A phenylalanine on a helix of the target, a carrier domain-containing protein from Burkholderiales, marked the site examined here. It lay beside a methionine and a leucine, with acidic side chains along the same helix and arginines in nearby loops.

Target sequence: MSTTTFEAVADLLNTKFDVPRENIQLQAELQSLGLDSLMLMEFVFAVEDKFAVRIPEENLDPRQAHLTLADLCRAVDGCQAPGATLAAAA

Starting binder sequence: SNSEERVLDRYERFKNFLEREIRALEEEIEEIKNDPDMDPKEKEEMIRDAEEEIERVKRLEEKVVERFKRKLEEVELEEELEEELQ

The predicted pose of the binder on its target:
Amino acid sequence: MSTTTFEAVADLLNTKFDVPRENIQLQAELQSLGLDSLMLMEFVFAVEDKFAVRIPEENLDPRQAHLTLADLCRAVDGCQAPGATLAAAA
Amino acid sequence: SNSEERVLDRYERFKNFLEREIRALEEEIEEIKNDPDMDPKEKEEMIRDAEEEIERVKRLEEKVVERFKRKLEEVELEEELEEELQ
């Protein structure tokens, strides 16, 4: 998980979705951020736009009670990471 | 077009998300109905609250349809204007 990813996500939540900075922590669950169903989906789409990714639904469901910001950041990093097969890629 | 595909993909995902929320609320209602330990008055109140939330989500679903319909029309208009300018 990249700290750069979390910092960008935290900034997005604070500036675009008015989530207080003190509530934005890696262990915070998505449903605890004070966003209704519409805003949660808008948030996911804003993250996808920010990082130029499409997060597969199986990797992230905003309604899941256990999903945290750390889980979201890991999903984003997974979409951006190129295959790391240095030994195979001569 | 890629723009139209992206709009339709986001619409489908948004709609699926809301439909899952409705199904989860329907499941919650069945769990409440089947709870033998809950006070009957409290049970009825919780079921009513969940039913009201289902209706709220259905109204939101209607707004989502209208929002994405407008977005798709904007994409189509932009493509038509570009073709006419050629």

The binder was an 86-residue minibinder that presented two helices to this site. All structures and effects on binding described here were predicted by computation, and none was measured in a laboratory. Each mutant was made from, and compared with, the best design up to that point, called the template. Replacements always refer to the binder.

The first mutant changed arginine 10 to phenylalanine. In the first helix, Arg10 had rested on target Phe45, hydrogen-bonded to its backbone and formed salt bridges with target Glu48 and Asp49. The replacement was predicted to be deleterious, and the model could not place the binder reliably. An aromatic ring probably could not make up for the lost polar bonds.

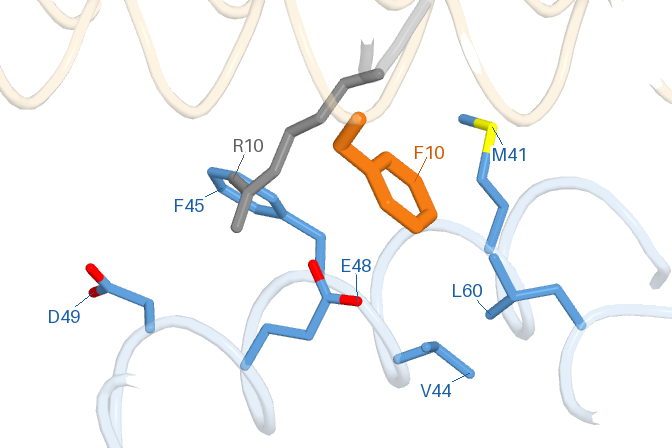
Arginine 10 to phenylalanine near target Phe45, Glu48 and Asp49, with the old side chain in gray, the new one in orange and target residues in blue. Each close-up shows one of several predicted models, with close polar atoms joined by dashes; only those that persist from model to model count as bonds in the text.

Phenylalanine 14 to alanine was combined with arginine 20 to alanine and leucine 81 to isoleucine. Phe14 had lain against target Leu38, Met41 and Phe45, Arg20 had grazed target Glu57 and Asp61, and Leu81 had made no consistent contact. A large gain was predicted, and this mutant became the template. Ala14 kept contact with Phe45, Ala20 brushed target Arg63, and Ile81 stayed off the interface. Binder Arg13 now reached target Phe45 and Glu57, and binder Leu18 met target Ser37. Removing the ring may have let the helix settle better, although no replacement was tested alone.

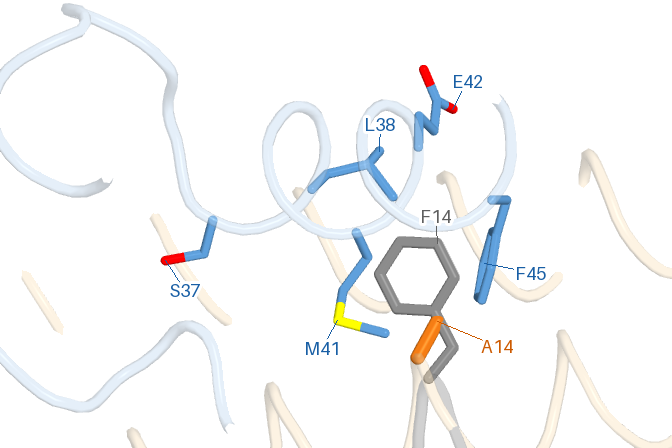
Phenylalanine 14 to alanine, with target Leu38, Met41 and Phe45.

Arginine 10 to phenylalanine was next joined by alanine 14 to serine and leucine 18 to lysine. Arg10 and Ala14 had both touched target Phe45, and Leu18 had touched target Ser37. The predicted loss was large, and no dependable binding geometry emerged. Making two nonpolar contacts polar may have compounded the loss of the bonds at position 10.

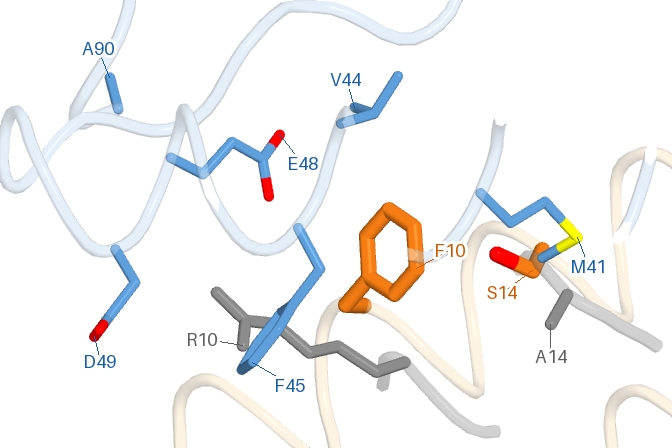
Arginine 10 to phenylalanine and alanine 14 to serine, near target Met41, Phe45, Glu48 and Asp49.

Another mutant paired aspartate 9 to glutamate with alanine 14 to glutamine. Asp9 had formed a salt bridge with target Arg54, while Ala14 sat against target Phe45. The pair was predicted to be neutral and was not retained. Glu9 preserved the bridge, and Gln14 lay against target Met41 and Phe45 while hydrogen-bonding to Glu42 and the Leu38 backbone. Position 14 apparently had room for a flexible side chain, but the extra contacts brought no net benefit.

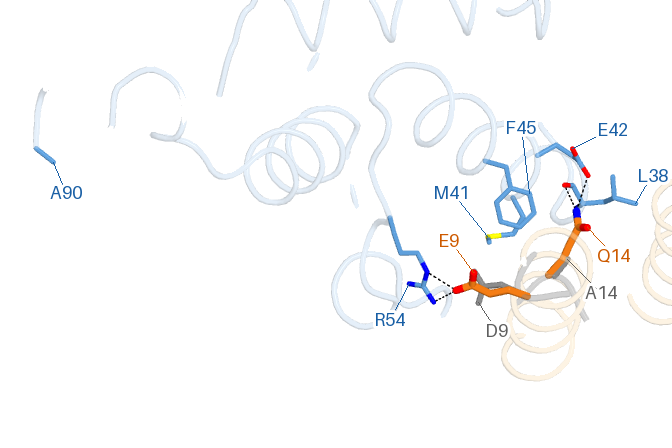
Alanine 14 to glutamine and aspartate 9 to glutamate, with target Leu38, Met41, Glu42, Phe45 and Arg54.

In the second helix, arginine 67 to asparagine altered a residue that had formed a salt bridge with target Glu42. This was predicted to be beneficial and was carried into the template. Asn67 only skimmed Glu42, while binder Arg6 lost its bridge to target Asp49 and binder Val64 left target Leu38. The contacts did not explain the gain.

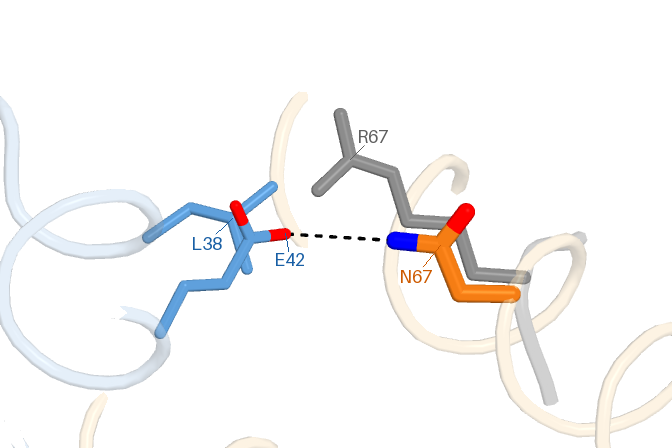
Arginine 67 to asparagine, with target Leu38 and Glu42.

Alanine 20 to glutamate was tested where the template leaned on target Arg63. The predicted effect was neutral, so Ala20 stayed. Glu20 also lay against Arg63 but formed no salt bridge, suggesting that proximity to an opposite charge was not enough.

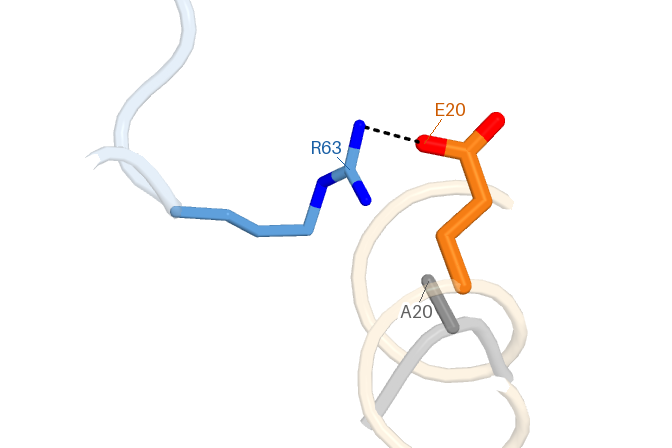
Alanine 20 to glutamate, with target Arg63.

Aspartate 9 to glycine, leucine 60 to tyrosine and lysine 63 to arginine were introduced together. Asp9 had paired with target Arg54, binder Leu60 had covered target Asp36 and Leu38, and Lys63 had also touched Leu38. The combination was predicted to be strongly deleterious. The binder shifted, with Tyr60 lying across target Leu38, Met41 and Glu42 and hydrogen-bonding to the last. Binder Arg56 bridged to target Asp36, but positions 9, 18, 20 and 63 lost their contacts. The bulkier ring and the missing Arg54 bridge could both have contributed.

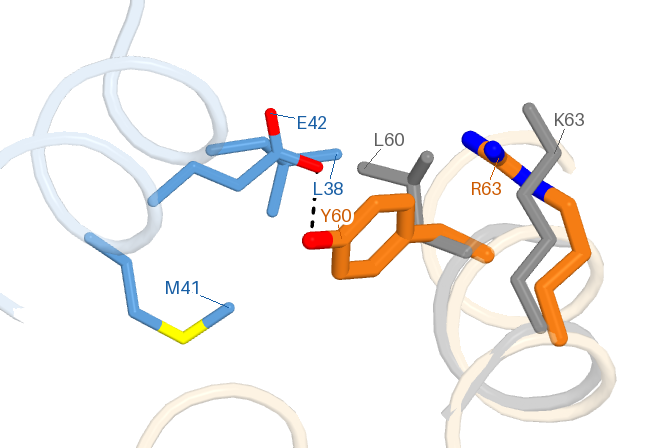
Leucine 60 to tyrosine and lysine 63 to arginine, with the old binder laid onto the new pose beside target Leu38, Met41 and Glu42.

Phenylalanine 17 to methionine accompanied glutamate 21 to histidine. Phe17 had nestled among target Ser37, Met41, Pro62 and Arg63, and Glu21 had hydrogen-bonded to Ser37. A large predicted loss followed. Met17 retained only Met41 and Pro62, His21 found no lasting partner, and binder Ala14 and Ala20 lost their contacts. A narrower side chain and a missing hydrogen bond plausibly loosened this end of the helix.

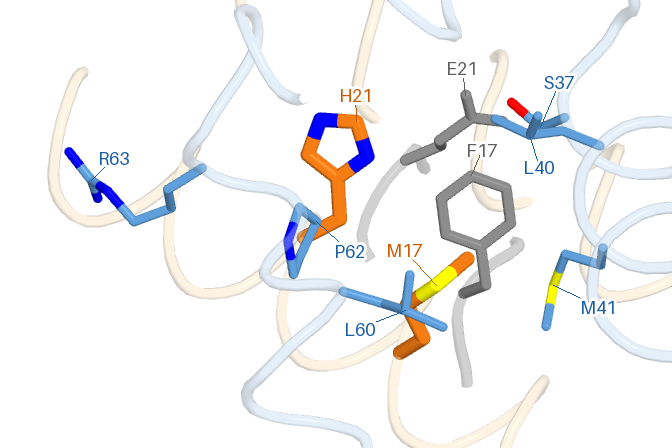
Phenylalanine 17 to methionine and glutamate 21 to histidine, with target Ser37, Met41, Pro62 and Arg63.

Leucine 18 to arginine was made alone, at a residue that had rested on target Ser37. It was predicted to be strongly deleterious. Arg18 scarcely reached Ser37, and binder Phe17 came away from target Ser37 and Arg63. Binder Asn16 gained a hydrogen bond to target Glu57, and Ala20 and Glu21 moved onto target Pro62. Leucine may therefore have helped to hold the neighbouring ring in place.

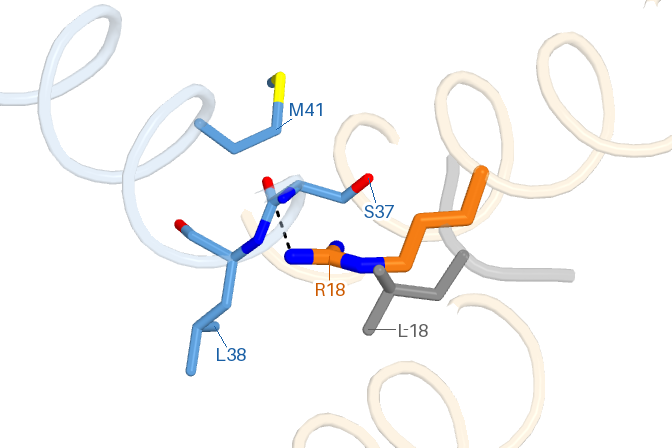
Leucine 18 to arginine, with target Ser37, Leu38 and Met41.

Arginine 10 to methionine was paired with leucine 60 to glutamine. The former residue had engaged target Phe45, Glu48 and Asp49, and the latter target Asp36 and Leu38. The result was a predicted loss. Met10 kept only the packing on Phe45, although binder Arg6 took over the polar bonds, and Gln60 touched the same residues as leucine had. Either a nonpolar group beside the acids or a polar one beside Leu38 could have been responsible.

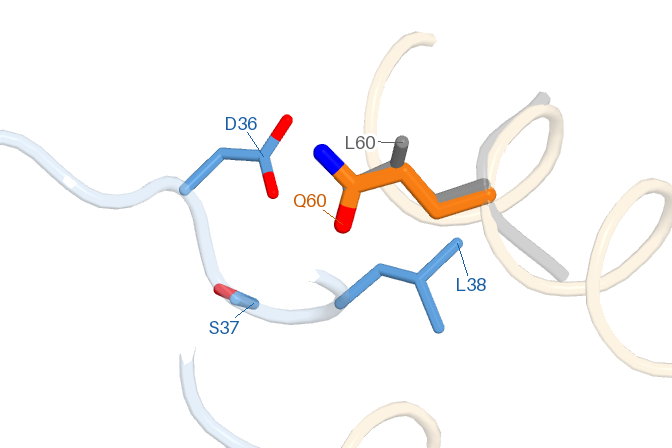
Leucine 60 to glutamine, with target Asp36, Ser37 and Leu38.

Aspartate 9 to glutamine, arginine 10 to lysine and leucine 18 to isoleucine together altered the contacts with target Arg54, the region around Phe45, and Ser37, respectively. The model predicted a large loss and gave no trustworthy arrangement of the complex. Keeping the charge at position 10 and the hydrophobicity at 18 did not suffice, perhaps because their shapes changed and Gln9 could not form a salt bridge.

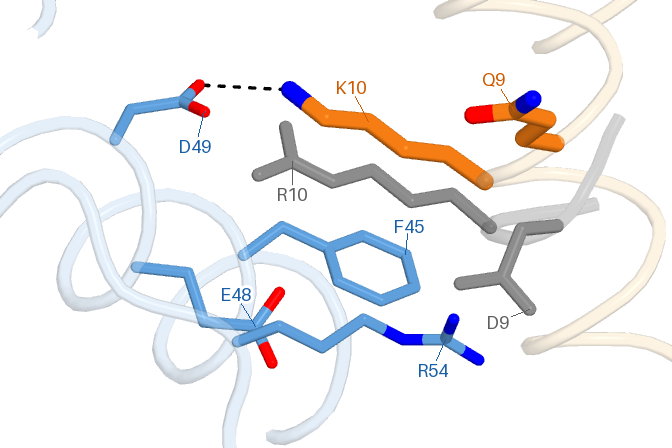
Arginine 10 to lysine and aspartate 9 to glutamine, with target Phe45, Glu48, Asp49 and Arg54.

Aspartate 9 to glutamate was revisited with arginine 13 to threonine and phenylalanine 17 to leucine. Asp9 had bridged to target Arg54, and Phe17 had sat between target Met41 and the Pro62 loop. Arg13 had bridged to target Glu48 and lain against Phe45 and Arg54, despite sharing the latter's charge. This mutant was predicted to be strongly deleterious, and its placement was uncertain. Since Glu9 had been tolerated in an earlier pair, the smaller residues at 13 and 17 were the likelier causes.

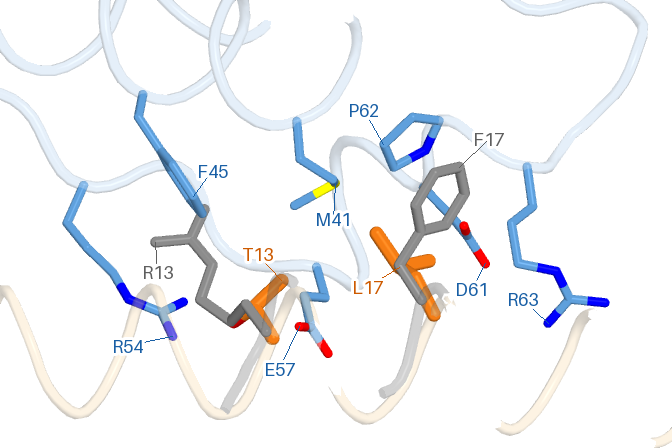
Arginine 13 to threonine and phenylalanine 17 to leucine, laid onto the earlier design's pose beside target Met41, Phe45, Arg54 and Pro62.

Arginine 10 to phenylalanine was also combined with phenylalanine 17 to isoleucine, changing residues that had faced target Phe45 with its adjacent acids, and target Met41 with the Pro62 loop. Here the predicted loss was large. The binder moved, placing Phe10 against target Met41, Val44, Phe45 and Glu48, and Ile17 against target Glu57, Leu60 and Pro62. Binder Val7 and Phe68 replaced Arg13 and Ala14 on Phe45, and Leu18 slid from target Ser37 to Met41. The new hydrophobic packing apparently could not substitute for the original alignment.

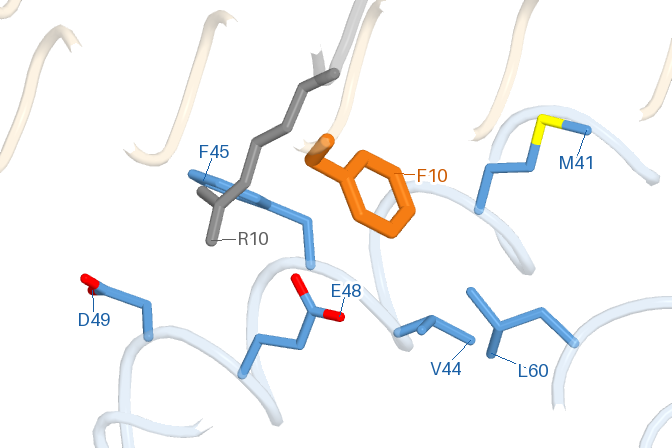
Arginine 10 to phenylalanine, with target Met41, Val44, Phe45 and Glu48.

A further mutant carried aspartate 9 to threonine, leucine 18 to tyrosine and lysine 63 to glutamate. The original residues had contacted target Arg54, Ser37 and Leu38, respectively. A strongly deleterious effect was predicted, with no credible bound structure. A lost salt bridge, added bulk and a negative charge near an acidic helix were all possible causes.

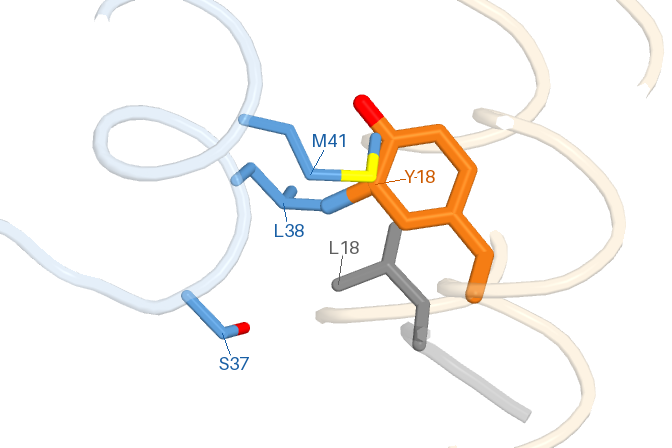
Leucine 18 to tyrosine, with target Ser37, Leu38 and Met41.

Leucine 60 to lysine was examined by itself, where the binder had covered target Asp36 and Leu38. It was predicted to be deleterious. Lys60 kept both contacts and added a salt bridge to Asp36, which was probably worth less than the fit of a branched nonpolar side chain against Leu38.

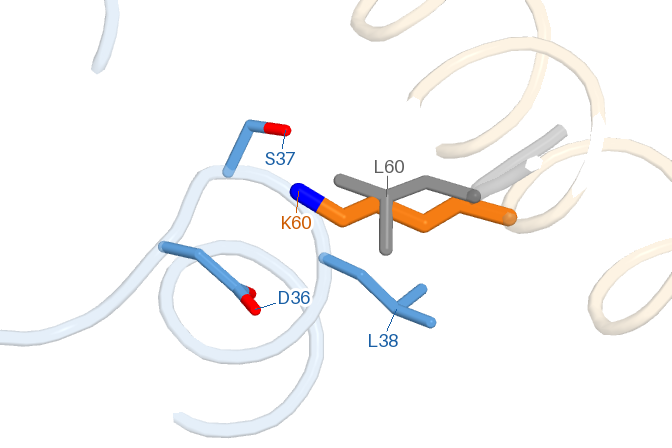
Leucine 60 to lysine, with target Asp36, Ser37 and Leu38.

Aspartate 9 to tryptophan exchanged the salt-bridge partner of target Arg54 for an aromatic residue. This gave a large predicted loss. Trp9 lay against Arg54, but binder Arg13 left that residue and gained contact with target Met41, and binder Arg10 lost its hydrogen bond to the target Phe45 backbone. The acid may have both held Arg54 and eased its repulsion of Arg13.

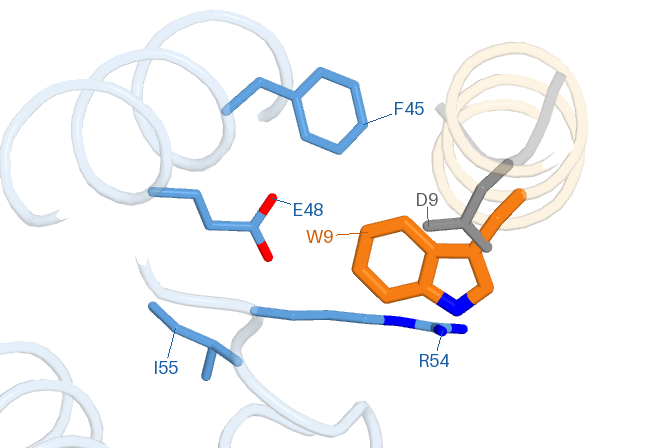
Aspartate 9 to tryptophan, with target Phe45, Glu48, Arg54 and Ile55.

Arginine 10 to glutamine was made with glutamate 53 to lysine. Arg10 had engaged target Phe45, Glu48 and Asp49, whereas Glu53 had no persistent target contact. The pair was predicted to be beneficial and was adopted. Gln10 stayed on Phe45 and hydrogen-bonded to Asp49, while Lys53 remained clear of the target. Binder Arg6 regained its bridge to Asp49, and binder Val64 returned to target Leu38. Glutamine may have kept a polar link while leaving room for Arg6, though Lys53 could also have helped by offering a more positive charge to an acidic target.

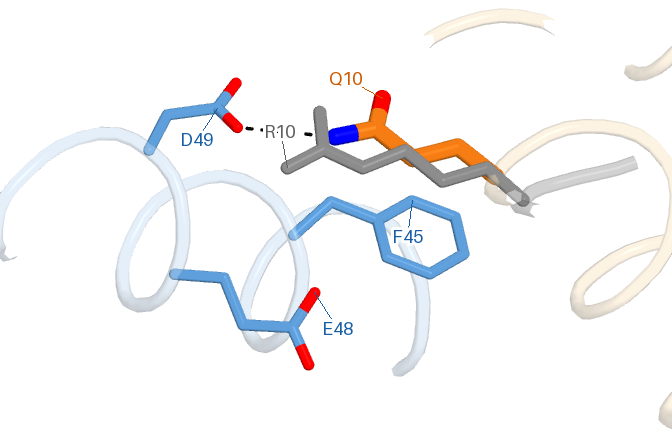
Arginine 10 to glutamine, with target Phe45, Glu48 and Asp49.

That mutant was the best design overall, with a large predicted gain over the start and a confidently modelled interface. It carried Gln10, Ala14, Ala20, Lys53, Asn67 and Ile81. In its model, Asn67 hydrogen-bonded to target Glu42, which also formed a salt bridge with binder Lys71.

Final binder sequence: SNSEERVLDQYERAKNFLEAEIRALEEEIEEIKNDPDMDPKEKEEMIRDAEEKIERVKRLEEKVVENFKRKLEEVELEEEIEEELQ

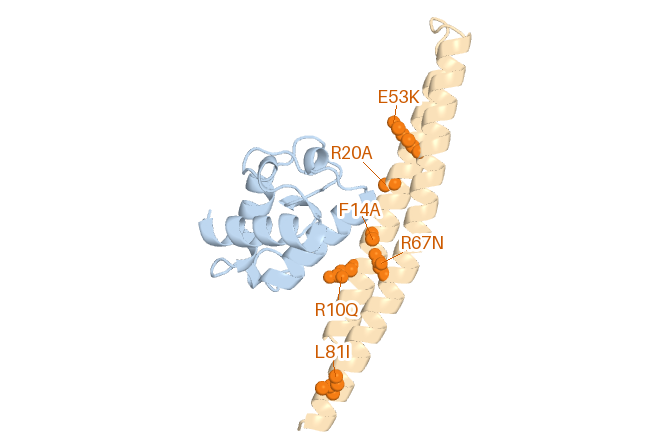
The whole final complex, with the target in pale blue, the binder in pale orange and side chains that differ from the start as orange spheres.

Overall, the predictions favored a first helix that covered target Phe45 with binder positions 10, 13 and 14. Glutamine suited position 10, able both to pack and to hydrogen-bond, and alanine sufficed at 14, where glutamine was also tolerated. Charge pairs bordered this patch, joining binder Arg6 to target Asp49, Arg13 to Glu48, and an acid at position 9 to Arg54. Farther along, the favored designs kept Phe17 between target Met41 and Pro62, with Leu18 and Glu21 on target Ser37. On the second helix they kept Leu60, Lys63 and Val64 around target Leu38, and preferred asparagine to arginine at 67.

The predictions disfavored phenylalanine at 10, tryptophan at 9, arginine at 18 and lysine at 60. Every mutant that removed the acid at 9 or replaced residue 13, 17, 21 or 63 also fared poorly, although most of that evidence came from combined replacements. Added contacts or salt bridges were no guarantee of a predicted gain, particularly when they displaced the existing packing.